# A nanobody against a RelE/ParE family toxin

The starting design is a 123-residue nanobody that sits against the helices and a neighboring strand of a type II toxin-antitoxin system RelE/ParE family toxin from Nannocystis. All structures and outcomes here are model predictions, not experimental results.

Target: MHKLFFTLEARADLRGARSWCRTAYPNEYPRFCQIFADAFEEIAESPLRWAPWRAPDYRRRLLPPYPYAIVYHLAADHVLIDAILHQRQDPTRRFPP

Starting nanobody: QVKLEESGGGSVQAGGSLRLSCAASGHIFGLLSSGWFRQVPGKEREGVARIRKSTGRTWYADSVRDRFTISQDNAKNTVYLQMNSLKLEDTAIYYCTLVYFDFESETGPTDVWGQGTQVTVSS

Predicted starting complex, target first:
Amino acid sequence: MHKLFFTLEARADLRGARSWCRTAYPNEYPRFCQIFADAFEEIAESPLRWAPWRAPDYRRRLLPPYPYAIVYHLAADHVLIDAILHQRQDPTRRFPP
Amino acid sequence: QVKLEESGGGSVQAGGSLRLSCAASGHIFGLLSSGWFRQVPGKEREGVARIRKSTGRTWYADSVRDRFTISQDNAKNTVYLQMNSLKLEDTAIYYCTLVYFDFESETGPTDVWGQGTQVTVSS
Repeated sequence: MHKLFFTLEARADLRGARSWCRTAYPNEYPRFCQIFADAFEEIAESPLRWAPWRAPDYRRRLLPPYPYAIVYHLAADHVLIDAILHQRQDPTRRFPP
Repeated sequence: QVKLEESGGGSVQAGGSLRLSCAASGHIFGLLSSGWFRQVPGKEREGVARIRKSTGRTWYADSVRDRFTISQDNAKNTVYLQMNSLKLEDTAIYYCTLVYFDFESETGPTDVWGQGTQVTVSS
């Protein structure tokens, strides 16, 4: 199992997503948090399981039923979570094709 | 802020059974796994059993395999350890642990430990 680290941008993304869910859909908030926690654990365990998405080494994991994706990359001995993107966001600014 | 309260410990004769419970107080979002450790005074803590929340996959120490069963009740935030066919060697302080993703700190997985409950097996 690899160690996980979060970029400052990913931490801000996650705070925003959680705040919005807690406010707009409070009954979904426990499930929302659990989906992310499980996904982070799975990424740390099997970082190559989800396909490459953007250069140089970004991978993307979708999180149905929620409209979010986890963007990450595998370094030599750890996983860096780079972003939590909403599907309506244009990723090109942060992750050029 | 998460606190664990173990219960169900006590004294029992060899061959008997006990069921330990560990209830979490406070709000836990992102529980990853639950487990039990034990410690004999003067020795290091050893892992006894663990269960992964997402899959229900279990792990047991060889010394307790087929005698102990870990389970969880997700609705009650409670983990159990059913201990059957108890031996003198099972005498120890039993601690429950939870590993959860601490979203309040955004530091990733964090563990929390109970205060422990004594199990004493006598012949």

Numbering runs sequentially along each chain, with no antibody scheme. In CDR1, the binder's F29 rests on target Y29, P30 and C33, and its L32 on target A37 and E41. In CDR2, R52 forms salt bridges with target E41 and E45. In CDR3, F101 lies against target F6, A37 and F40, while F103 fits among target L14, R18, C33, F36 and A37.

Every change is in the binder, and each mutant is built from and compared with the parent sequence, the best design up to that point.

## The phenylalanines and the target's helices

Predicted binding strength for L32T + F101L + F103I is far lower than for the starting design. The mutant has no reliable pose. Both CDR3 rings give way to smaller side chains and CDR1 loses a leucine, plausibly stripping away nonpolar contact, though no single change can be blamed.

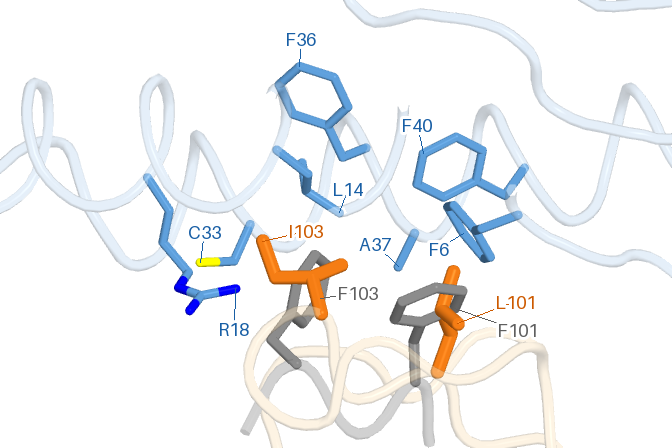
F103I and F101L near target F6, L14, F36 and F40, with old side chains gray, new ones orange and target residues blue. These views use one predicted model apiece and draw its polar contacts as dashes; a bond that most other predictions lack is treated as absent in the text.

Given F29I + L32T + R52F, the mutant is expected to fall far short of the parent sequence in binding. Again the model cannot place it confidently. The changes remove the CDR1 ring beside target P30, shorten the side chain on target A37 and take away the CDR2 charge facing target E41 and E45. Their effects cannot be separated.

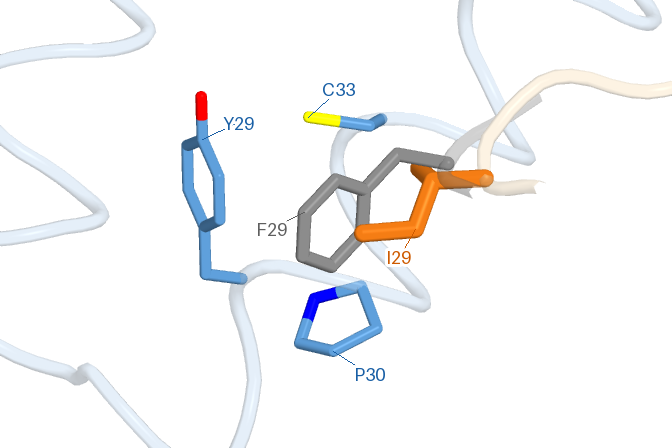
F29I beside target Y29, P30 and C33.

With F103L introduced, predicted affinity falls sharply. This CDR3 change alone leaves no dependable pose. Leucine is still hydrophobic, so the hollow between target L14, C33 and F36 probably needs the size and flat shape of the ring.

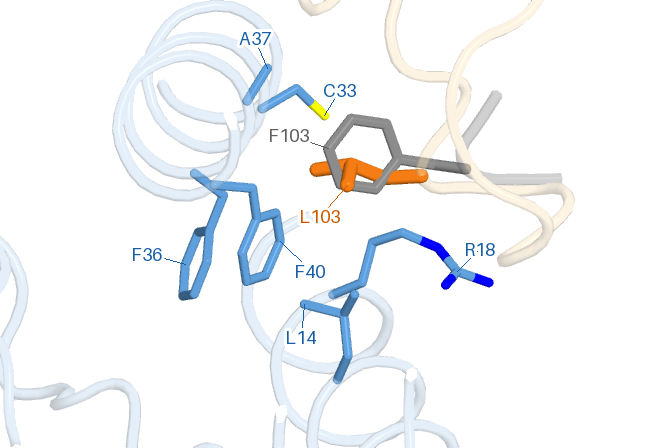
F103L among target L14, R18, C33, F36, A37 and F40.

## CDR3 and the edges of the site

T107L is likely a large improvement in predicted binding. The CDR3 threonine makes no lasting contact, whereas leucine lies against target F6 and R11. A longer nonpolar side chain can plausibly cover both the ring and the arginine's hydrocarbon stem. This mutant becomes the parent sequence.

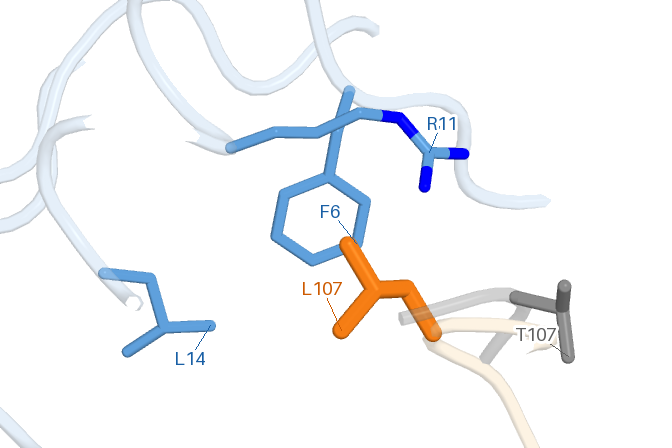
T107L with target F6, R11 and L14.

In the modelled complex, the V99L mutant binds far less favorably than the parent sequence. Neither side chain at this CDR3 position holds a target contact. However, L107 loses its hold on target F6 and R11, while binder E106 engages target R11 and R15. The extra bulk may disturb the loop in this background, and V99 stays.

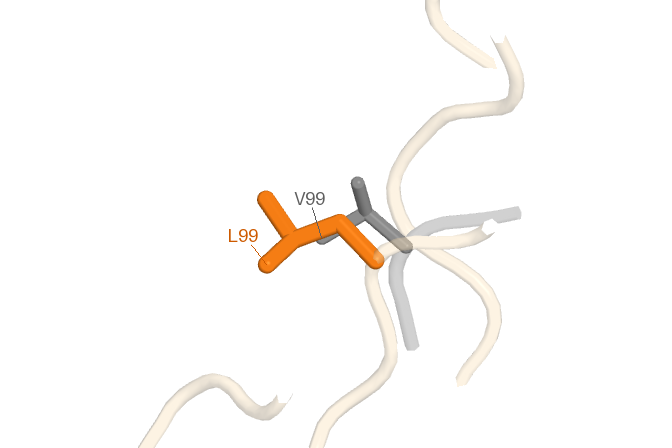
V99L, with no target residue close enough to draw.

Incorporating G30Y + D102N + P109F is predicted to reduce affinity greatly. In CDR1, Y30 trades glycine's backbone hydrogen bond to target Q34 for packing against target C33 and Q34. In CDR3, F109 reaches target M1, L4, F40, E41 and A44, which proline does not, and position 102 stays out of contact. But the pose shifts, and binder F29 leaves its patch. New contacts do not guarantee a gain, and none of these changes is kept.

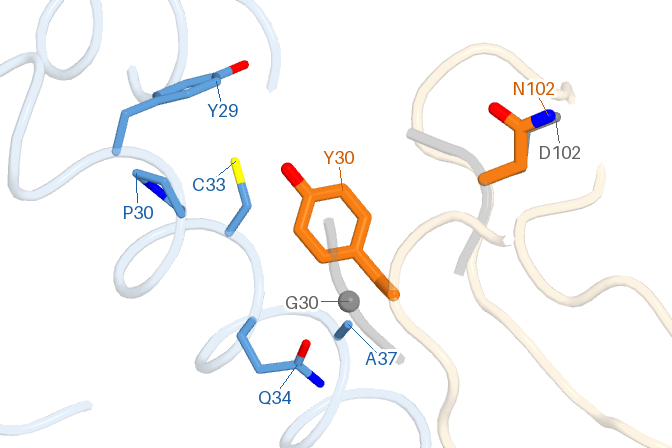
G30Y and D102N, shown with target Y29, P30, C33, Q34 and A37.

## The patch at target F6 and R11

Computed binding strength for L107D is far below that of the parent sequence. Aspartate loses target F6 and only grazes target R11, forming no salt bridge despite the opposite charge. This spot appears to reward nonpolar coverage over charge pairing.

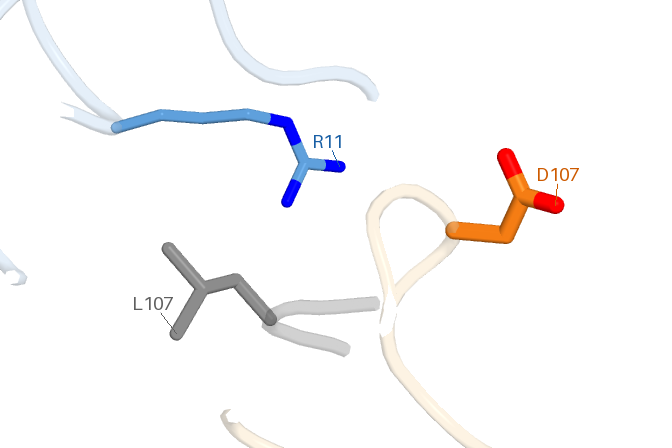
L107D near target R11, with the old binder laid onto the new pose.

Given L32R + F101L + L107Y, binding is expected to be much weaker than for the parent sequence. No trustworthy pose emerges. The mutant puts a charge where CDR1 meets target A37, and alters both CDR3 side chains that touch target F6. Any of these could be responsible.

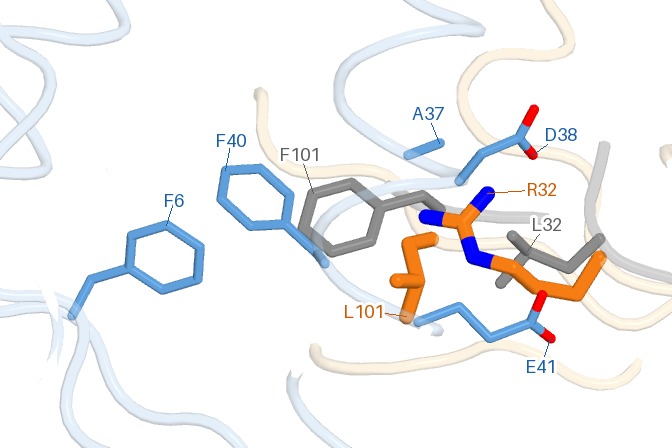
F101L and L32R near target F6, A37, D38, F40 and E41, with the mutant laid onto the earlier pose.

With L107M introduced, predicted affinity holds about steady. Methionine covers target F6 and R11 as leucine does, supporting the idea that a fairly long, flexible, nonpolar side chain suits this patch. The parent sequence keeps leucine.

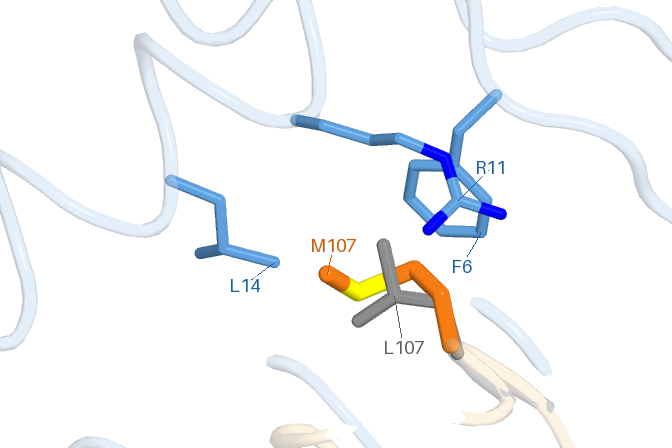
L107M with target F6, R11 and L14.

## Around target E41

R52H + S105D + P109F is likely an improvement in predicted binding. In CDR2, histidine replaces arginine's salt bridges with a hydrogen bond to target E41, and nearby S54 gains one to target D38. In CDR3, D105 gives up serine's faint touch on target R11, while F109 again covers target M1, L4, F40, E41 and A44. Burying that largely nonpolar surface is a plausible source of the gain, but F109 is not tested alone and also appears in an earlier, poorer mutant. All three changes carry forward.

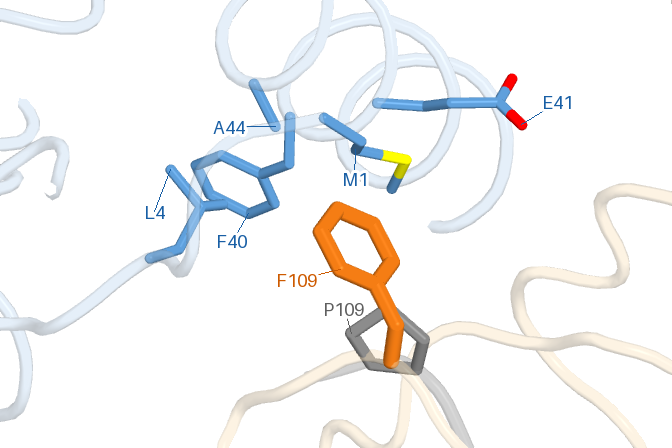
P109F with target M1, L4, F40, E41 and A44.

In the modelled complex, V99L on this new parent sequence binds about as favorably as valine does. Leucine now brushes target E41, where valine has no lasting contact. The earlier penalty is gone, so the effect seems to depend on the surrounding sequence. The change is not adopted here.

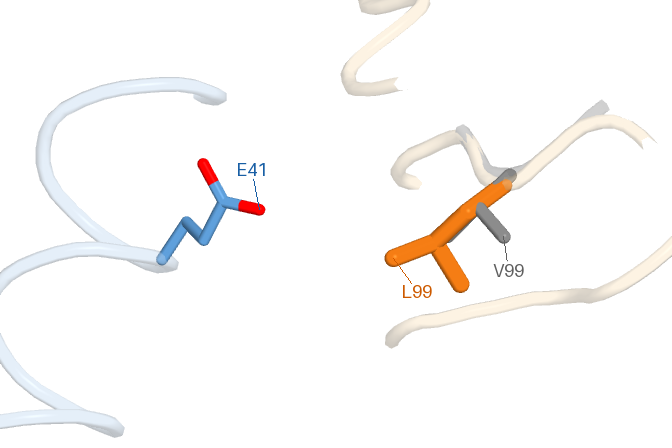
V99L near target E41.

Incorporating G30Y + V99L + Y100R is predicted to boost affinity. Where glycine only skims the helix, Y30 lies on target P30, C33 and Q34, taking over much of the patch that binder F29 now vacates. L99 reaches target M1 and E41, while position 100 in CDR3 remains out of contact. In CDR1, L32 adds target D38, and S33 hydrogen-bonds to target E41 through both backbone and side chain. The fit appears to improve collectively, and this mutant becomes the parent sequence.

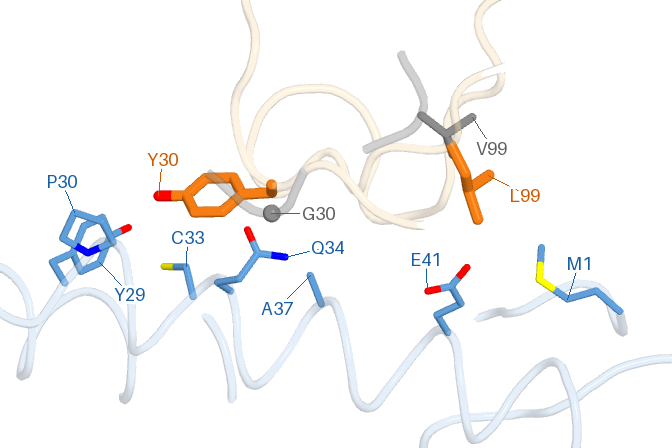
G30Y and V99L with target M1, Y29, P30, C33, Q34, A37 and E41.

## The CDR3 base and contacts across the loops

Predicted binding strength for D111E is level with the parent sequence. Neither acid at this CDR3 position holds a target contact, and the charge is conserved, so little difference would be expected. D111 stays.

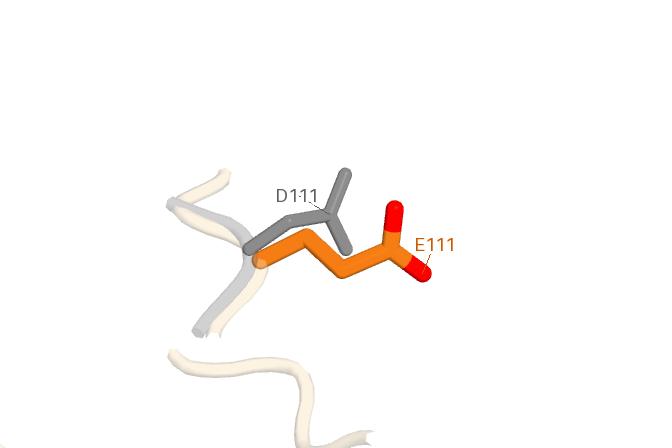
D111E, with no target residue close enough to draw.

Given Y30V + S33D + R50M, the mutant is expected to bind far more weakly than the parent sequence. Its pose is uncertain. Valine removes the ring on target P30, aspartate brings a negative charge toward target E41, and methionine cannot make the salt bridges from R50 in CDR2 to target E41 and E45. Each is a plausible liability.

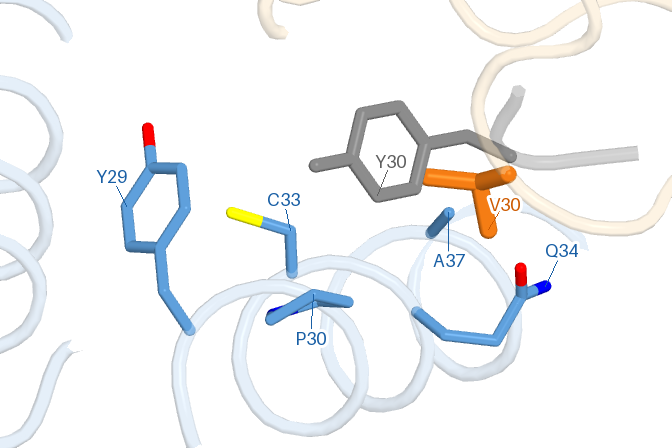
Y30V near target Y29, P30, C33, Q34 and A37, with the mutant laid onto the earlier pose.

With S33A + F101L + L107I introduced, predicted affinity drops steeply. The model finds no convincing pose. Alanine lacks the hydroxyl that bonds to target E41, leucine removes the ring on target F40, and isoleucine reshapes the side chain on target F6, R11 and L14. Every mutant containing F101L fares badly, although it always comes with other changes.

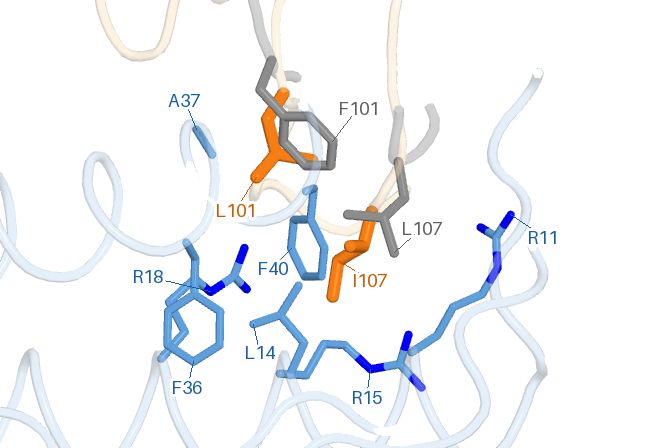
L107I and F101L with target R11, L14, R15, R18, F36, A37 and F40.

L31M + R50L + L99Y is likely a major setback for predicted binding. M31 in CDR1 keeps the backbone hydrogen bond to target Q34, but L50 loses the salt bridges to target E41 and E45. Y99 loses target M1 and scarcely reaches target E41. Binder S33 also loses its hydrogen bonds to that glutamate, though H52 gains one. A weakened polar network around target E41 is a reasonable explanation.

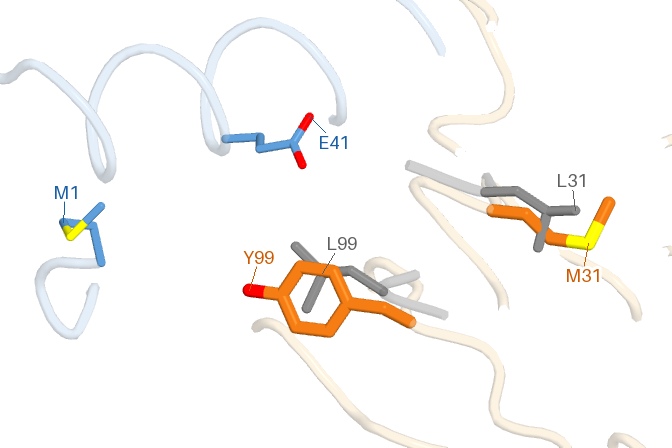
L99Y and L31M, shown with target M1 and E41.

In the modelled complex, L32H + F103L + E104Y binds far less favorably than the parent sequence. No confident placement remains. Histidine puts a polar ring where leucine meets target A37, and tyrosine removes the CDR3 salt bridge to target R18. F103L, damaging on its own earlier, may be enough to explain the result.

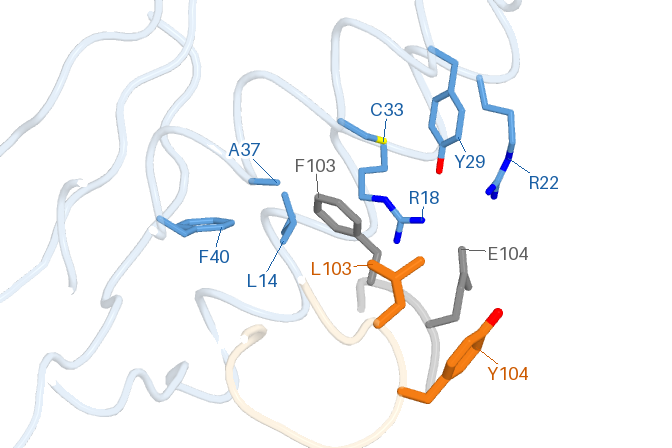
F103L and E104Y near target L14, R18, C33 and F40, with the mutant laid onto the earlier pose.

## What the target asks of a binder

The best design carries G30Y + R52H + V99L + Y100R + S105D + T107L + P109F. It has a confidently modelled interface and is predicted to bind far better than the start.

Final nanobody: QVKLEESGGGSVQAGGSLRLSCAASGHIFYLLSSGWFRQVPGKEREGVARIHKSTGRTWYADSVRDRFTISQDNAKNTVYLQMNSLKLEDTAIYYCTLLRFDFEDELGFTDVWGQGTQVTVSS

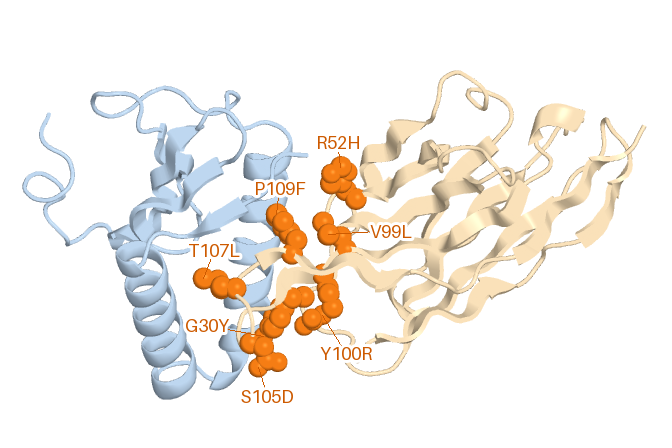
The final complex, with the target pale blue, the binder pale orange and side chains that differ from the start as orange spheres.

The predictions favor a broad nonpolar contact built on CDR3. The clearest evidence is for phenylalanine at binder position 103, between the target's helices, and for leucine or methionine at 107, over target F6 and R11. Support for F101 and F109 on target F40, Y30 on target P30 and L32 on target A37 comes only from combined changes. Leucine at 99 depends on context.

Around that core, the predictions favor positive charges and hydrogen-bond donors facing target E41 and E45, supplied by binder S33, R50, H52 and R57, although R57 also lies near the like-charged target R49. Binder E104 supplies an acid for target R18.

The changes to avoid are shrinking the ring at 103 and putting a short, polar or acidic side chain at 107. Less certainly, the predictions also argue against losing the ring at 101 or removing the partners of target E41 at 33 and 50.